Q: The target is a universal stress protein from Comamonadaceae, with this sequence: MYQRIIVPVDGSQTSNQALATALGLARESGGRVRLVHVVEEMAYLTGYDQFGGYAGDLQKIMRETGAGILASGVATAREAGVEAEEVLYDNLGERLPEVVADEARRWNADLIVVGTHGRRGVGRILMGSGAEQIVRMAPVPVLVIRSPRADAGEAAKT

The starting design is an 86-residue minibinder: HPPRPRLVVTIDLEINPDRDDDDGPVEEVEWIVFFELLPGEDKEELEEEGRRLAERLIRVYRKRYKLISASYYLEFEPVFNDDDNE

The two are predicted to dock like this:
Amino acid sequence: MYQRIIVPVDGSQTSNQALATALGLARESGGRVRLVHVVEEMAYLTGYDQFGGYAGDLQKIMRETGAGILASGVATAREAGVEAEEVLYDNLGERLPEVVADEARRWNADLIVVGTHGRRGVGRILMGSGAEQIVRMAPVPVLVIRSPRADAGEAAKT
Amino acid sequence: HPPRPRLVVTIDLEINPDRDDDDGPVEEVEWIVFFELLPGEDKEELEEEGRRLAERLIRVYRKRYKLISASYYLEFEPVFNDDDNE
Repeated sequence: MYQRIIVPVDGSQTSNQALATALGLARESGGRVRLVHVVEEMAYLTGYDQFGGYAGDLQKIMRETGAGILASGVATAREAGVEAEEVLYDNLGERLPEVVADEARRWNADLIVVGTHGRRGVGRILMGSGAEQIVRMAPVPVLVIRSPRADAGEAAKT
Repeated sequence: HPPRPRLVVTIDLEINPDRDDDDGPVEEVEWIVFFELLPGEDKEELEEEGRRLAERLIRVYRKRYKLISASYYLEFEPVFNDDDNE
């Protein structure tokens, strides 16, 4: 159970916590992880420049950054003794929630672990729109890692 | 997008992230697991799976951090029908 875990990563602290949690589960199960990074291309979604200027350069930089994030995640998984695969999505129109849902089906994932920023709400779950869309679209269970550090920091001040 | 009932498992942890410092800060961590109830699935069986995952997550964290407290609860979330917005 929980042997094929997808982890979207973006280099943030919350995505790193998501990865660490997924690795702990995979170690216990003898499973593996697939790290997914999607390059956000908001610049070319605005139609910034048809001459191939800044939009192309930004995409290359973000692609290189994404590759570094994935490589770091794979190294972390290997240090934890967990097999890891990686995939980078850097094409126009590829959106994280849809990519993750498709990867879960294609790779036969049994869990998605995703990090998010947000505060716990009353009776309703308050999440960023990306995590909420992943939960809606996913064909498998979704573990959302939420760190209320800003609010919890008050409790740790002494 | 047809609304479907979901099992929501909320896990609240208090940890000391620095295992070697007993006086270190206490951090609160919250994990939320969503399980969609599929057609033909037994609610009680899904709850059992949710409890098992919660207990595994707590066990995983105990091995990485000094765990001060852990609790979890399960709730079936109503369908996404907040038609009561007006």

How does it sit on the target?

A: Its second strand pairs with a target strand, making backbone hydrogen bonds to target V142, V144 and R146. From that strand, binder F34 reaches target I125, M127, V135 and V144. The binder's first helix lies alongside, with L53, L57 and V60 gathered around target L25, while R56 and R59 form salt bridges to target E28.

All structures and effects here are computed, with outcomes judged by interface scores rather than experiment. Each mutant is compared with the template, the best design up to that point.

Q: What comes of changing the binder's L to K at position 57 and D to L at position 82?

A: The mutant is far inferior by the score. In the template, helix residue L57 rests against target L25 and L143, while loop residue D82 has no lasting contact. The mutant cannot be placed reliably on the target. Burying a charge in a hydrophobic patch is a likely cause, though neither substitution is tested alone.

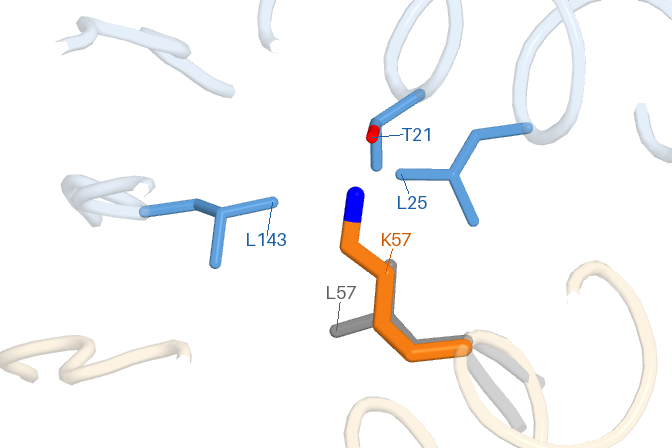
L to K at position 57, overlaid on the template's pose near target T21, L25 and L143, with the old side chain gray, the new one orange and target residues blue. These views use one predicted model apiece and draw its polar contacts as dashes; the text counts only contacts that most of the models share.

Q: And D to Y at position 82 by itself?

A: It scores level with the template, which stays. Neither side chain engages the target steadily from this loop. That tolerance points toward position 57 as the trouble in the previous mutant.

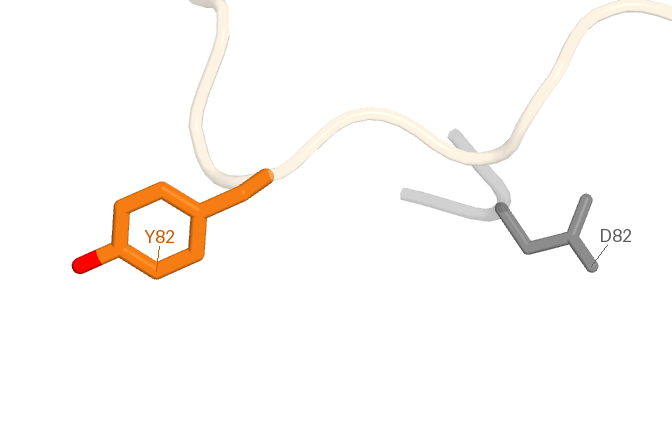
D to Y at position 82, with the old binder laid onto the new pose and no target residue close enough to draw.

Q: What about E to Q at position 30 with V to L at position 79?

A: This pair is superior by the score and becomes the template. On the second strand, Q30 keeps the backbone hydrogen bond to target R146 but gives up glutamate's salt bridges to target R120 and R146, along with its packing against R120. Position 79, on the third strand, has no steady contact before or after. The contacts do not explain the gain, and neither substitution can be given the credit.

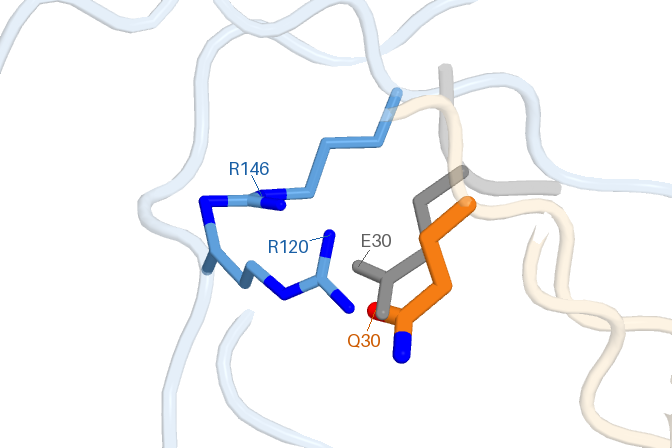
E to Q at position 30, beside target R120 and R146.

Q: How does Y to M at position 61 fare?

A: It is inferior by the score, so tyrosine stays. On the helix, Y61 hydrogen bonds to target T21 in the starting design and only grazes it in the present template. Methionine finds no steady partner. The ring or its hydroxyl may suit this spot, though so light a contact is thin evidence.

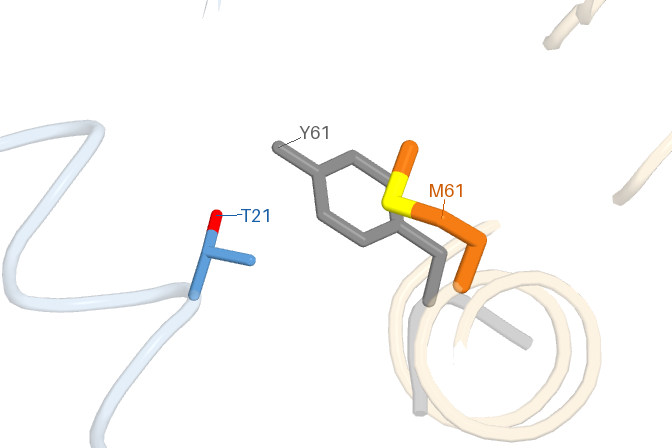
Y to M at position 61, near target T21.

Q: What does R to F at position 6 do?

A: It gives a superior score and is carried forward. On the first strand, arginine only brushes target V135 and R136, whereas phenylalanine packs against V135. A nonpolar ring plausibly suits that valine better, and it removes a positive charge near target R136. Elsewhere, binder Q30 adds a hydrogen bond to target R146, and target E28 gains packing from binder R56 while losing a salt bridge to binder K63.

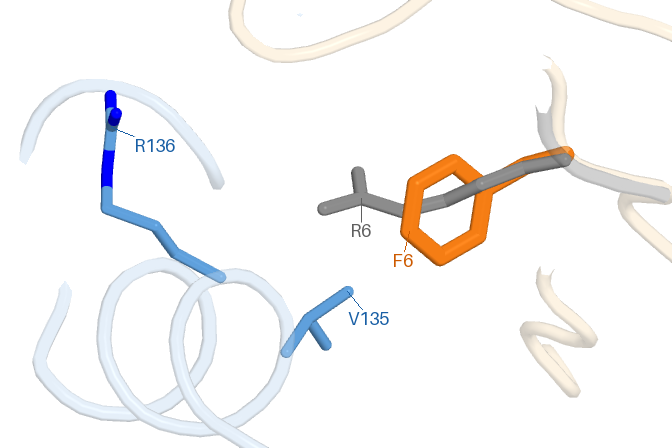
R to F at position 6, with target V135 and R136.

Q: And E to Q at position 86?

A: The score is essentially unchanged, and the template stands. The binder's terminal residue has no stable contact in either form. Binder Y61 loses its hydrogen bond and packing with target T21, at no evident cost.

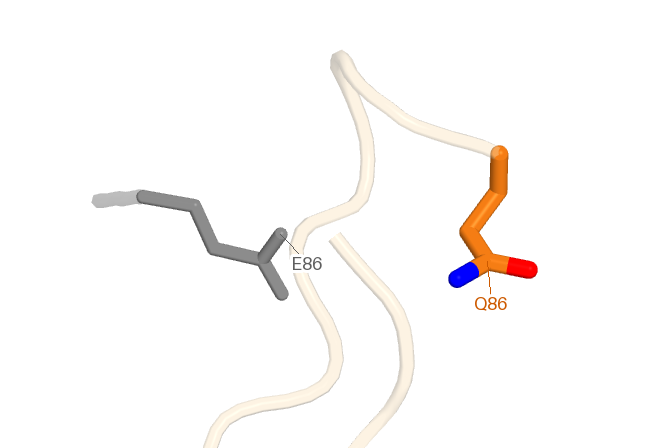
E to Q at position 86, with the old binder superposed on the new pose and no target residue within drawing range.

Q: What happens with E to Y at position 49?

A: By the score it is far inferior, and it is dropped. On the helix, E49 hydrogen bonds to target Y2. Tyrosine also makes such a bond and adds packing against Y2, so the contacts leave the fall unexplained. The larger ring may be hard to accommodate here.

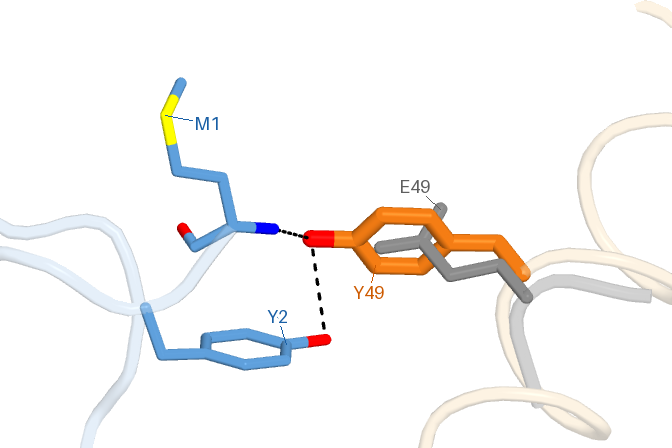
E to Y at position 49, next to target M1 and Y2.

Q: How about E to P at position 28 of the binder?

A: The mutant ties with the template and is not kept. Early in the second strand, glutamate skims target S147 and P148, and proline skims only P148. Binder Y61 again lets go of target T21. Proline often disrupts strands, but this position lies outside the stretch paired with the target, which may explain the tolerance.

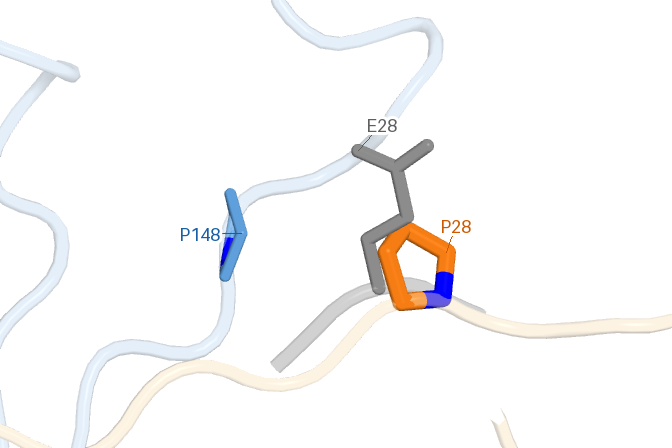
E to P at binder position 28, near target P148.

Q: And P to F at position 17?

A: The score stays about the same, so proline remains. Neither residue holds a contact with the target from this loop, and the added hydrophobic surface apparently goes unused.

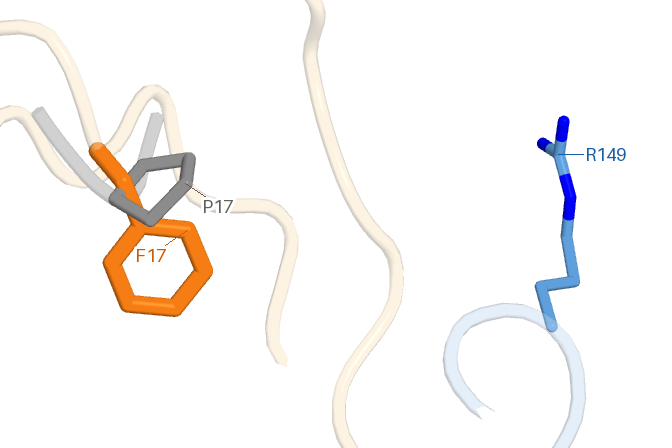
P to F at position 17, shown with target R149.

Q: What comes of E to D at position 49?

A: It is on a par with the template, which keeps glutamate. Aspartate has the same charge but is one carbon shorter, and the hydrogen bond to target Y2 disappears. That bond therefore seems to contribute little.

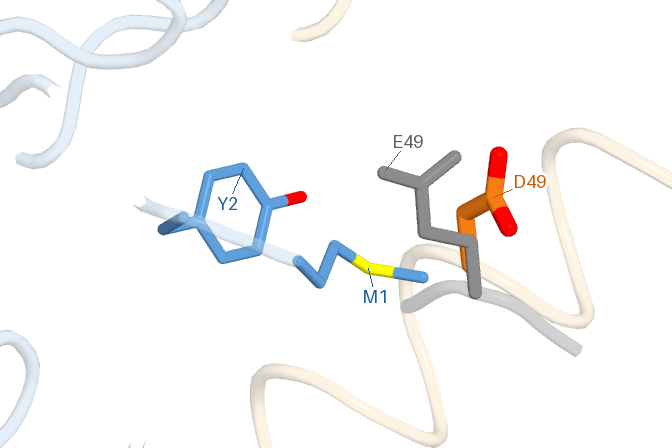
E to D at position 49, with target M1 and Y2.

Q: What about E to Q at position 27 with F to K at position 34?

A: The result is far inferior by the score, and both are discarded. In this template, F34 nestles among target L126, V135 and V144 and makes a backbone hydrogen bond to V142. Lysine retains only the packing on V135. Earlier on the same strand, position 27 trades a glancing contact with target R149 for one with target Q17.

Binder V29 and W31 gain packing, but L57 loses target L25 and Y61 loses target T21. A charge in the hydrophobic site probably unsettles the interface, although the paired substitution prevents firm attribution.

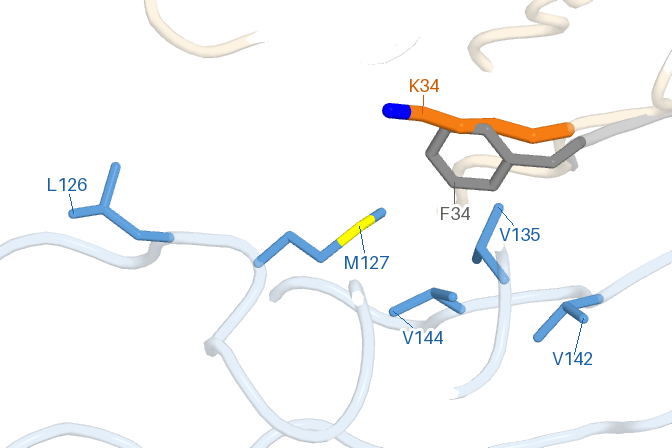
F to K at position 34, among target L126, M127, V135, V142 and V144.

Q: What does the reversal, Q to E at position 30, do?

A: It scores even with the template, so Q30 stays. Glutamine's extra hydrogen bond and packing with target R146 give way to salt bridges with target R120 and R146, while the backbone bond persists. Binder K63 also regains its salt bridge to target E28. The earlier gain may thus owe something to L79, or depend on the rest of the sequence.

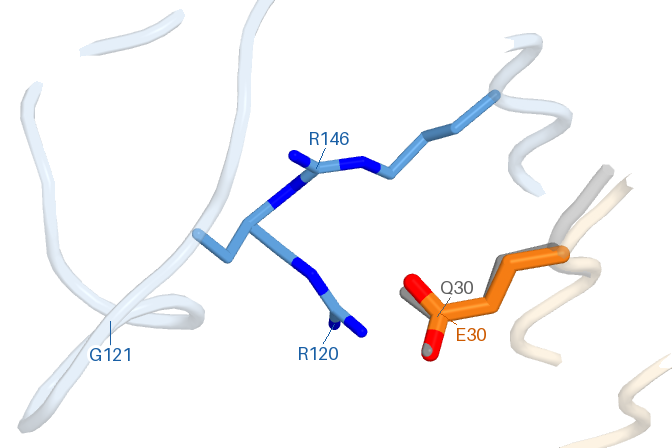
Q to E at position 30, beside target R120, G121 and R146.

Q: And L to P at position 53?

A: That mutant is inferior by the score and is set aside. L53 lies against target Y2 and L25, but proline reaches only Y2. Along the helix, binder E49 loses its hydrogen bond to target Y2, and R56 and L57 lose contacts with target L25, though V29 and W31 gain packing on the strand. Proline lacks the backbone hydrogen that a helix uses for bonding, so local distortion is a reasonable inference.

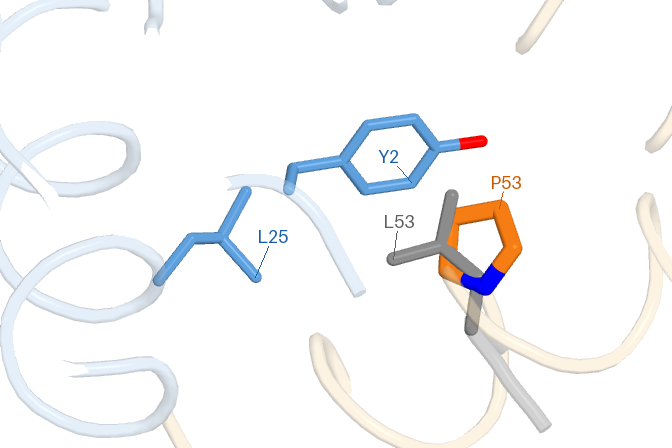
L to P at position 53, with target Y2 and L25.

Q: How does W to L at position 31 fare?

A: The score ranks it superior, making it the new template. On the second strand, tryptophan covers target L143 and I145, while leucine packs only against I145. On the binder's helix, E49 gains packing with target Y2 and R64 with target A20, as R56 stops packing against target E28. The smaller hydrophobic side chain may let the helix settle more comfortably.

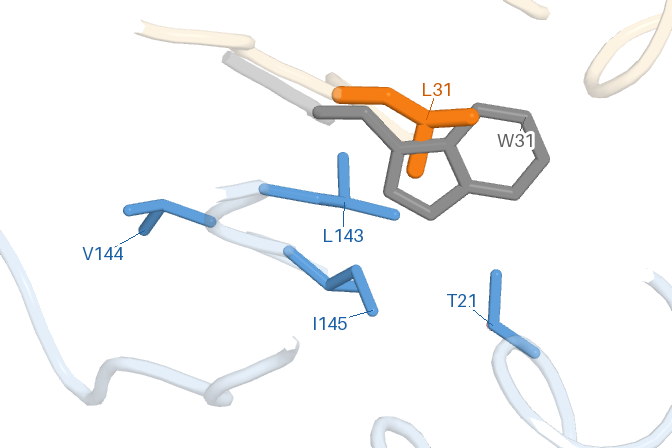
W to L at position 31, near target T21, L143, V144 and I145.

Q: What about P to W at position 17 with F to D at position 80?

A: Together they leave the score about where it is, and neither is adopted. Both lie in loops. F80 leans on target E132, V135 and R136, whereas aspartate merely grazes R136. Position 17, previously free, now packs against target Q17, which also gains hydrogen bonds from binder Y61 and Y65. Binder K63 bridges to target E28, and R64 leaves target A20. The gains and losses may cancel.

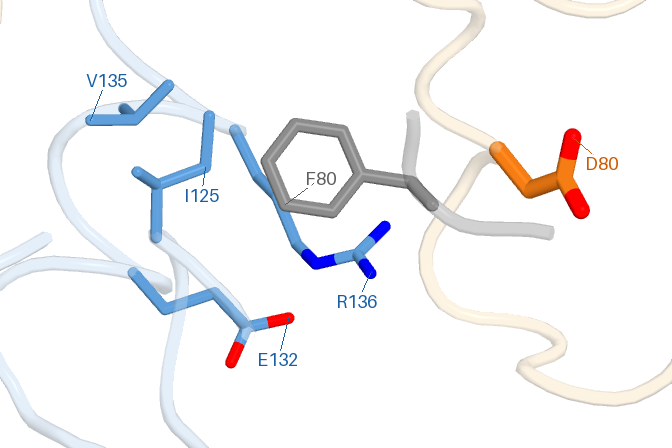
F to D at position 80, with target I125, E132, V135 and R136.

Q: And L to P at position 53 with E to D at position 77?

A: This combination is inferior by the score, so the template holds. Position 53 goes from packing on target Y2 and L25 to scarcely reaching Y2. On the third strand, position 77 loses a faint contact with target R124. Despite new contacts from binder R4, R56 and F80, V33 parts from target L143 and E49 from target Y2. Proline is the likelier cause, since it is also inferior alone.

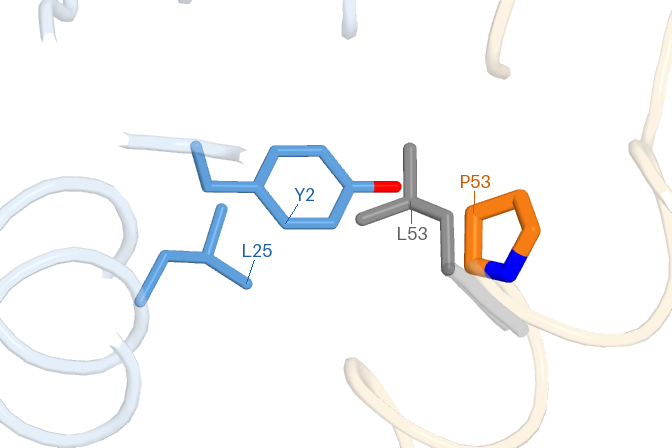
L to P at position 53 in the double mutant, beside target Y2 and L25.

Q: What happens with Q to Y at position 30 and E to L at position 49?

A: The score is comparable, and the template is retained. Y30 preserves the backbone bond to target R146 and adds packing against target R146 and P148. L49 loses glutamate's hydrogen bond and packing with target Y2. These effects could offset each other, or both could be small.

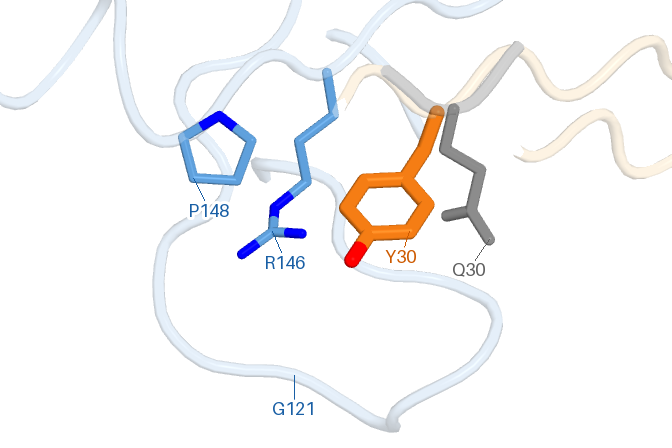
Q to Y at position 30, near target G121, R146 and P148.

Q: Which design is best overall?

A: The best is this sequence: HPPRPFLVVTIDLEINPDRDDDDGPVEEVQLIVFFELLPGEDKEELEEEGRRLAERLIRVYRKRYKLISASYYLEFEPLFNDDDNE

It carries R to F at position 6, E to Q at position 30, W to L at position 31 and V to L at position 79. It is far superior to the start by the score, and its interface is predicted with confidence.

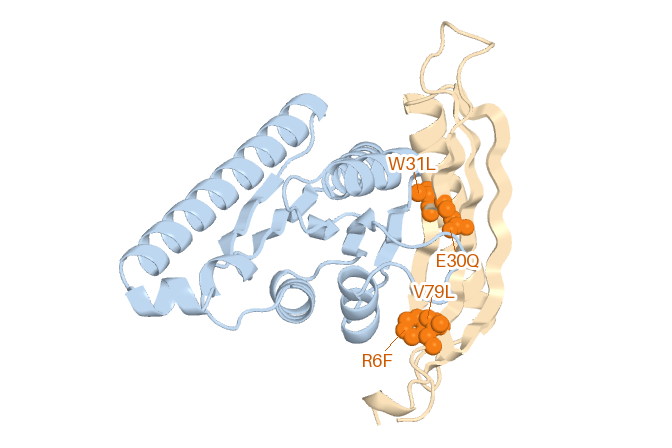
The whole final complex, with the target pale blue, the binder pale orange and side chains that differ from the start as orange spheres.

Q: What does this target want from a binder?

A: The predictions favor a strand paired with target V142 to R146 and flanked by hydrophobic side chains. On the binder, that means phenylalanine at 34 for the patch around target V135 and V144, phenylalanine at 6 against V135, and leucine rather than tryptophan at 31 against target I145. Position 30 keeps its backbone bond with glutamate, glutamine or tyrosine.

On the helix, they favor leucines at 53 and 57 against target L25 and tyrosine at 61 near target T21. Binder R56 and R59 pair with target E28, though neither is varied. The things to avoid are proline at 53, tyrosine at 49, methionine at 61 and, judging from double mutants, lysine at 34 or 57. The substitutions tried at loop positions 17, 82 and 86 offer no predicted gain in binding.